# Single replacements in a minibinder against a Corynebacterium TOBE domain-containing protein

## The starting design

The starting design was a 72-residue minibinder modelled against a TOBE domain-containing protein from Corynebacterium, whose sequence here may represent only one domain. All structures and outcomes were computed, and none came from a laboratory assay.

Target sequence: MNAGRIEQVASPSELYRRPATRFVAGFVGRANLIDVDDACVEEDGARITAFGQGITVPAHPDLADGHAPAVLLIRPEALQLTPVQPDTPDAGDLATVTVSAFMGERIDYELDWQGQRLLASLANPEESDVHPEGTRVRLSTPGSRAWALPA

Starting binder sequence: MIEEVKRMAREVARQLLGTDDVHLKIIKRRHEGEIAFLVHIARNSDIENPLYAIVIPDESGDDDDRPGTYYN

Folding the sequences together gives this model.
């Protein structure tokens, strides 16, 4: 085969869950891509500080062992929102809901986190899960539902 | 460019499935100012469940950059 370049080949679910590059991550679906200055890559994953908390996430094999910059991928459905009081001190985990859109079977959110726009999506919402525009929320994600890839 | 994408996808099918007698669905779209193709490769007997997907950037730079869906 000659000419052109294949960025990645995988099953459709693997391409979504474990993209090899920032480009593939954003190309195949909605993505939150967060630059991380220091990921500590070990045998079973990368230790990363996200939203003021240490998490361990699965890492693309092209991330070399030890300390390196990385990109943290969080799909909108993996980002969790918990409301807080408006005067809650920010420990690096607070965002403001800038768009709250009821789509029927889910709610889609846009968030302002440290000047970066993030996307969240919640399927089958309960009434307590509805966060109107202007709501301050604490962000979190289970490390097992995130992915670390090379910068 | 689309015919080159089809040739590349058939070669992947030969390598991974042992045949290029496959169903291809090719989605062309723009992302972050770049044009690329998402190619789904499926067995002809099961086109709704692709086995592989390929991402191929469009490095030609100046063909038709309209989004579109193509089939083999």
């Amino acid at each position: 085969m000659n000419a052109g370049r294949i960025e990645q080949v995988a099953s459709p679910s693997e391409l979504y869950r474990r993209p090899a590059t920032r480009f593939v991550a954003g190309f195949v679906g909605r993505a939150n891509l967060i630059d991380v200055d220091d990921a500590c890559v070990e045998e079973d994953g990368a230790r990363i500080t996200a939203f003021g908390q240490g998490i361990t996430v699965p890492a693309h094999p092209d991330l070399a062992d030890g300390h390196a910059p990385a990109v943290l991928l969080i799909r909108p459905e993996a980002l969790q929102l918990t409301p807080v009081q408006p005067d809650t001190p920010d420990a690096g985990d607070l965002a403001t809901v800038t768009v709250s859109a009821f789509m029927g079977e889910r709610i889609d959110y846009e968030l302002d986190w440290q000047g970066q726009r993030l996307l969240a999506s919640l399927a089958n919402p309960e009434e307590s899960d509805v966060h109107p525009e202007g709501t301050r929320v604490r962000l979190s994600t289970p490390g097992s539902r995130a992915w670390a890839l090379p910068a | 460019m689309i015919e080159e994408v089809k040739r590349m996808a058939r070669e992947v099918a030969r390598q991974l499935l042992g045949t290029d007698d496959v169903h291809l669905k090719i989605i062309k779209r723009r992302h972050e100012g770049e044009i690329a193709f998402l190619v789904h490769i499926a067995r002809n007997s099961d086109i709704e469940n692709p086995l592989y997907a390929i991402v191929i950037p469009d490095e030609s730079g100046d063909d038709d950059d309209r989004p579109g869906t193509y089939y083999n």

The binder laid its third strand along an exposed strand of the target. Binder A53 made backbone hydrogen bonds with target A10, and binder V55 did so with target E7 and Q8. V55 also reached into a hydrophobic patch formed by target L15, F23, V24 and F27. The binder's first two strands covered the aromatic part of this patch through R29, H31, E34, A36 and L38.

Binder I54 and I56, with M8 and V12 from the first helix, lay over the target stretch from G4 to V9. At one end of the paired strands, binder P50 met target P12, and at the other, binder E59 formed a salt bridge with target R5.

Each trial made one replacement in the reference, meaning the best design up to that point, and was compared with it. Residues below belong to the binder unless marked as the target's.

## Trial 1: F37->Y

F37, in the second strand, only grazed target F27. With tyrosine there, the design was neither a better nor a poorer predicted binder, and the reference stood. Y37 made the same marginal contact, so the added hydroxyl probably had little to act on. Elsewhere, I56 lost touch with target I6, and P57 with target E7.

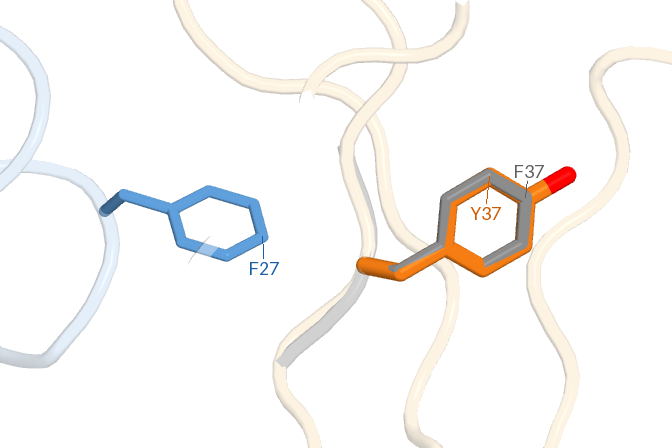
F37->Y beside target F27, with the old side chain in gray, the new one in orange and target residues in blue. Each close-up shows one of several predicted models, with close polar atoms joined by dashes; the text goes by what most predictions agree on, which may be fewer bonds.

## Trial 2: P50->V

P50 sat in the loop before the third strand, against target P12. Valine gave an equivalent predicted binder and was not kept. V50 still rested on target P12, suggesting that either small nonpolar side chain could cover it. New contacts from M1 to target A3 and from Y52 to target V9 came with the loss of the one from A53 to target P12.

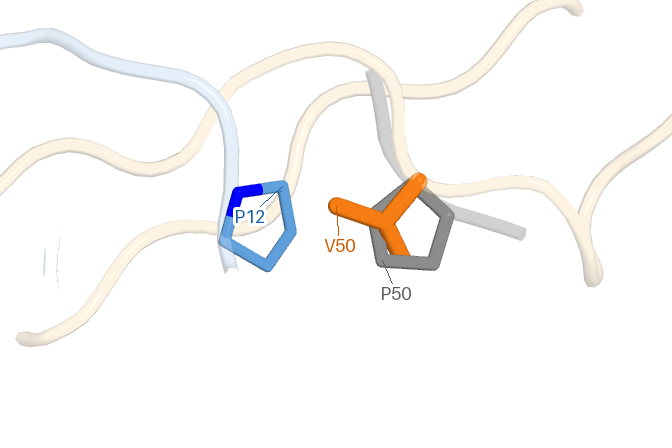
P50->V with target P12.

## Trial 3: P57->I

P57, at the end of the third strand, lay against target E7. The isoleucine variant was a better predicted binder and became the reference.

The pose shifted, placing I57 against target N2. L16 and L51 reached target V9, and H31 gained a hydrogen bond to the backbone of target F27. P50 left target P12, and A53 left both target P12 and A10. The strand appeared to have slipped by one residue, since Y52 now paired with target A10 and I56 with target R5. Proline lacks a backbone NH and fits poorly in paired strands, whereas isoleucine favors them. That may explain the gain, although so much moved that no single contact could be credited.

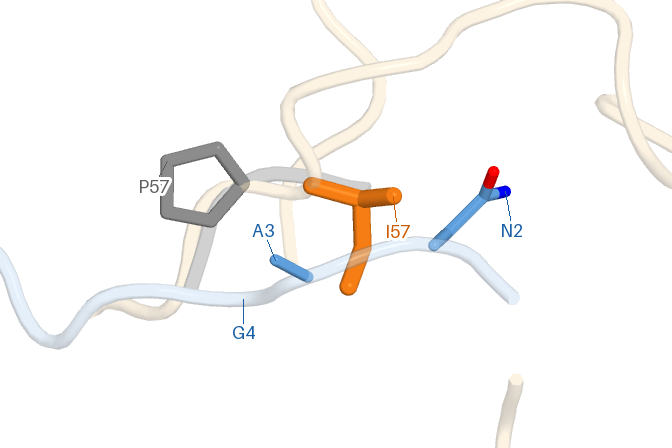
P57->I, with the old binder laid onto the new pose, near target N2, A3 and G4.

## Trial 4: D63->Q

D63, in the loop after the third strand, brushed target N2. The replacement yielded a comparable predicted binder, leaving the reference in place. Q63 had no consistent contact with the target, so the original contact and its negative charge probably contributed little.

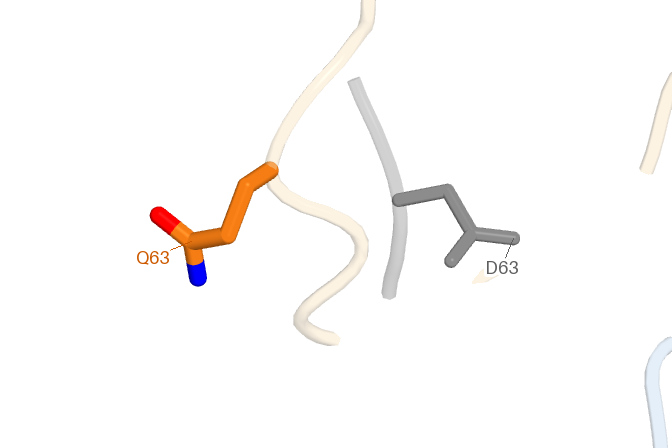
D63->Q, with the old binder laid onto the new pose and no target residue close enough to be drawn.

## Trial 5: I56->D

In the reference, I56 was paired through its backbone with target R5 and lay against target R5, E7 and F23. Aspartate made the design a poorer predicted binder and was discarded.

D56 kept the backbone hydrogen bond, but its side chain no longer covered target R5 or F23, and its negative charge sat close to target E7. H31 also lost its hydrogen bond to target F27. Repulsion between like charges and the loss of nonpolar contact were the likely causes.

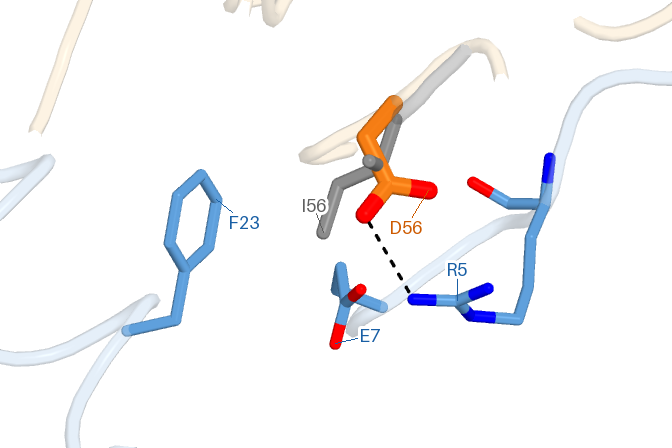
I56->D among target R5, E7 and F23.

## Trial 6: R29->P

R29, in the first strand, rested on target F27 and hydrogen-bonded to its backbone. The proline variant was about as good a predicted binder, and it was not adopted.

P29 still touched target F27 but made no hydrogen bond. H31 lost its contact with target G26 and its bond to target F27, and E34 traded target F23 for a salt bridge with target R5. V12 gained a contact with target I6. These changes may have offset each other, or the lost hydrogen bonds may have been worth little.

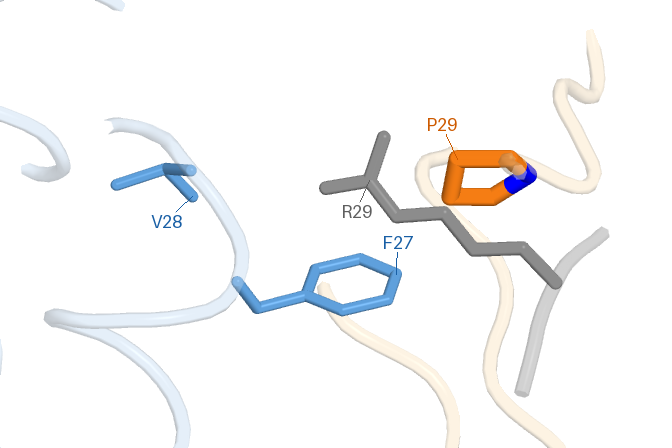
R29->P next to target F27 and V28.

## Trial 7: L51->W

L51, at the start of the third strand, touched target V9. Tryptophan produced a similar predicted binder, so leucine stayed. W51 contacted target A10 instead. The large ring apparently found room at this end of the strand but only exchanged one contact for another.

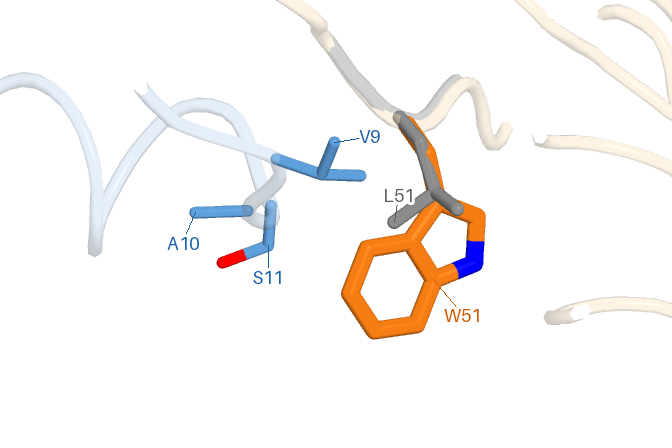
L51->W near target V9, A10 and S11.

## Trial 8: E32->D

E32, in the turn between the first two strands, made only glancing contact with target F23. Shortening it gave no better or poorer a predicted binder, and the reference was retained. D32 sat more fully against target F23, but a short, charged side chain probably had little to offer an aromatic ring.

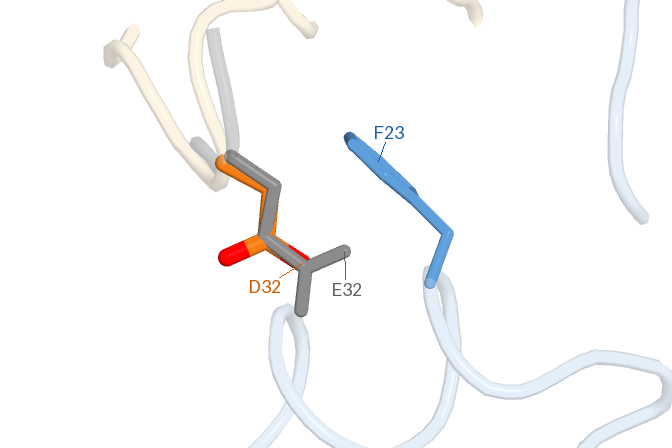
E32->D with target F23.

## Trial 9: L51->F

L51, still against target V9, was next replaced with phenylalanine. This variant was an equivalent predicted binder and was set aside. F51 kept the contact with target V9. Together with the tryptophan result, this suggested that the site accepted large hydrophobic side chains without rewarding bulk.

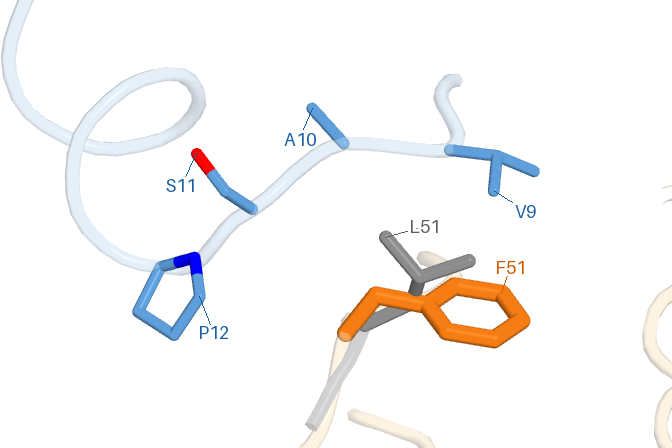
L51->F alongside target V9, A10, S11 and P12.

## Trial 10: D63->F

D63, with its faint contact to target N2, was changed to an aromatic residue. The result was a comparable predicted binder, which did not displace the reference. F63 found no lasting partner on the target. Acidic, neutral polar and aromatic residues had all fared alike here, consistent with a position outside the working interface.

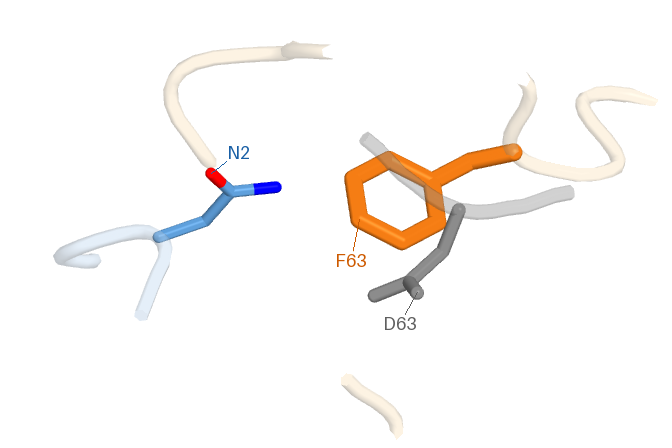
D63->F near target N2.

## Trial 11: Y52->M

Y52 made a backbone hydrogen bond with target A10 and lay against target P12 and L15. As a predicted binder, the methionine variant was level with the reference, and it was not carried forward. M52 preserved all of these contacts. A flexible nonpolar chain seemed to cover the site as well as a ring, and the backbone bond needed neither in particular.

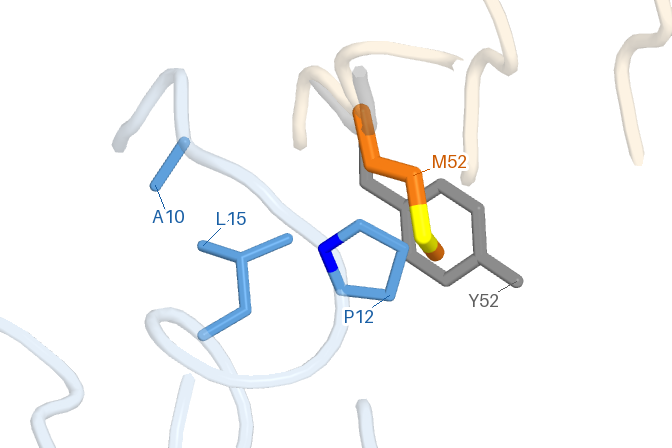
Y52->M with target A10, P12 and L15.

## Trial 12: D62->K

D62, in the loop after the third strand, had no consistent contact with the target. Reversing its charge left an essentially unchanged predicted binder, and aspartate was kept. K62 did not engage the target either, probably because it was too distant for its charge to matter.

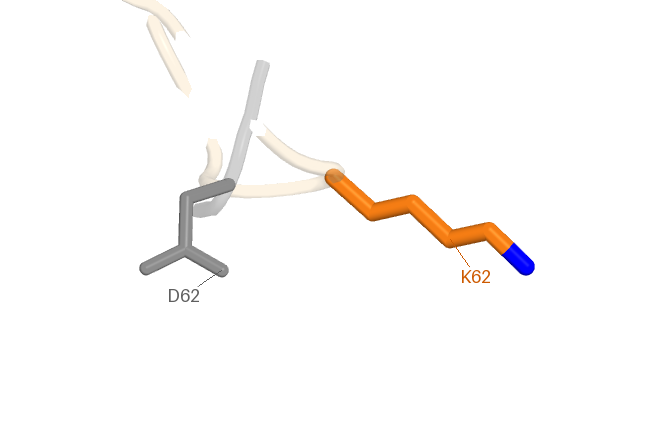
D62->K, with the old binder laid onto the new pose and no target residue within drawing range.

## Trial 13: E4->V

E4, early in the first helix, made no regular contact with the target. Valine gave a better predicted binder, which became the new reference.

V4 itself only skimmed target N2, but the pose shifted. M1 met target A3, P50 returned to target P12, and A53 regained its backbone pairing with target A10. M8 lost target R5, while V12 and L16 lost target V9. The strand thus appeared to return to its original register, now with I57 paired to target R5. The gain may have come from this arrangement, but the contacts did not explain how valine brought it about.

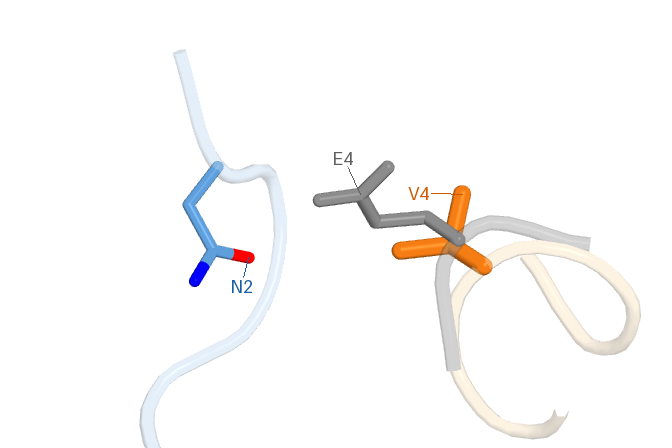
E4->V beside target N2.

## Trial 14: E59->A

E59, just past the third strand, lay against target R5 and formed a salt bridge with it, while its backbone hydrogen-bonded to target A3. The alanine variant was a poorer predicted binder and was dropped.

A59 lost all of these interactions and only grazed target N2. The pose moved, breaking the contacts of M1, P50 and A53 with target A3, P12 and A10, respectively. V4 now met target M1, M8 met target R5, and V12 met target V9. The glutamate had probably anchored this end of the strand, using both its charge and its length to engage the arginine.

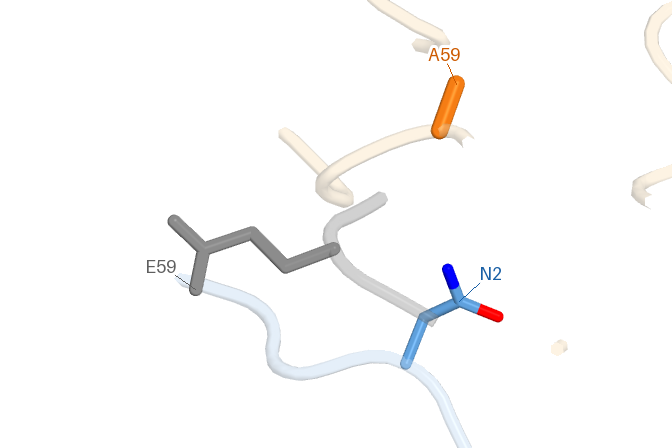
E59->A, with the old binder laid onto the new pose, near target N2.

## Trial 15: E34->Q

E34, in the second strand, rested against target F23. A poorer predicted binder resulted from glutamine, so the reference was unchanged.

Q34 still touched target F23, yet the pose shifted and the contacts gained with E4->V were lost. M8 returned to target R5, and V12 and L16 to target V9. The local contact did not account for this. One possibility was a longer-range attraction between the glutamate and target R5, with which it had formed a salt bridge in the R29->P variant.

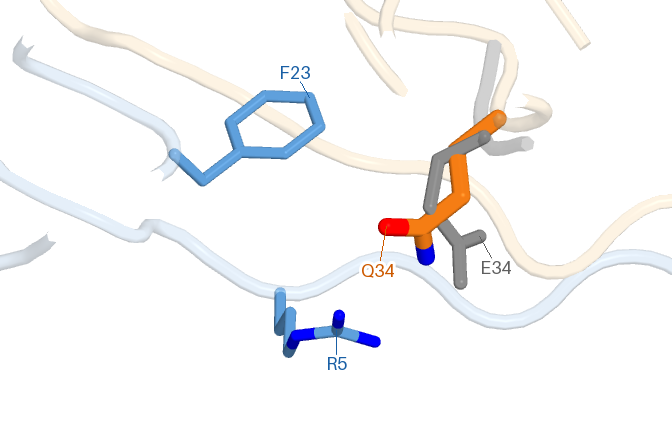
E34->Q with target R5 and F23.

## Trial 16: A36->K

A36, in the second strand, sat against both target F23 and F27. Lysine made the design a far poorer predicted binder and was rejected.

K36 formed a salt bridge with target E7 and still touched target F23, but it lost target F27. H31 lost its contact with target G26 and its hydrogen bond to target F27, and E34 came away from target F23, while M8 gained target R5. The long, charged side chain probably disrupted the close fit over the aromatic patch, at a cost the salt bridge could not repay.

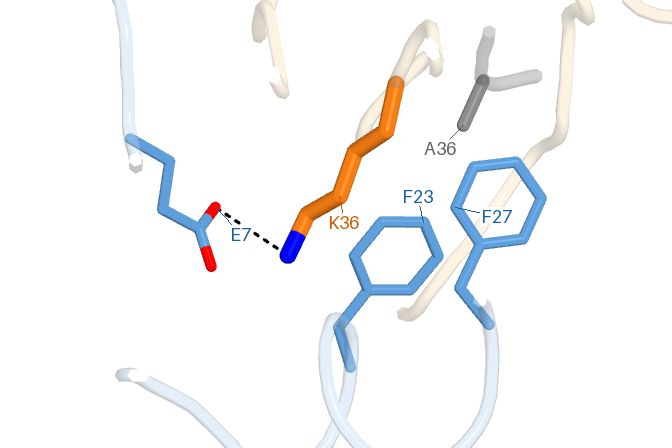
A36->K among target E7, F23 and F27.

## The final design

The best design carried E4->V + P57->I and was a far better predicted binder than the start, with a confidently modelled interface.

Final binder sequence: MIEVVKRMAREVARQLLGTDDVHLKIIKRRHEGEIAFLVHIARNSDIENPLYAIVIIDESGDDDDRPGTYYN

Its backbone pairing ran from A53 with target A10, through V55 with target E7 and Q8 and I57 with target R5, to E59 and S60 with target A3. I57 also lay against target E7 and F23.

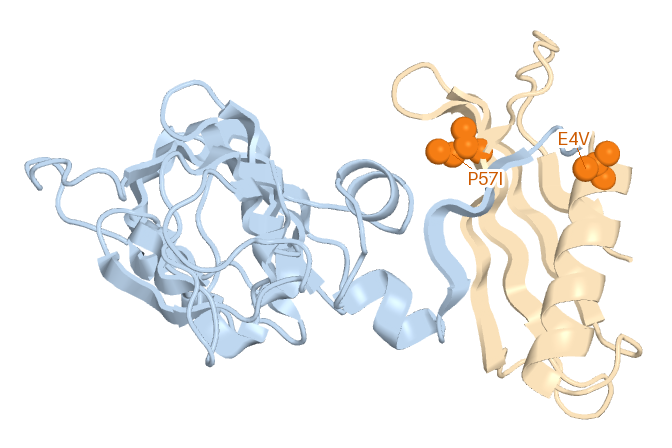
The final complex, with the target in pale blue, the binder in pale orange and the side chains changed by E4->V + P57->I as orange spheres.

## What this target wants from a binder

The predictions favored a binder strand paired along target A3 to A10, with strand-forming hydrophobic residues facing the target. Isoleucine was preferred to proline at binder position 57. V55 covered the patch of target L15, F23, V24 and F27, while M8, I54 and I56 covered target I6, although replacements at positions 8, 54 and 55 were not tested.

Around this core, the predictions favored a small nonpolar residue at position 36 against target F23 and F27, glutamate at 59 to meet target R5, and glutamate over glutamine at 34. Valine was preferred to glutamate at 4, apparently through the overall pose. Positions 29, 32, 37, 50, 51, 52, 62 and 63 tolerated the replacements tried, with no predicted gain.

The changes to avoid were an acidic residue at 56, which landed beside target E7, removal of the negative charge at 34 or 59, and a long, charged side chain at 36, even one that formed a salt bridge.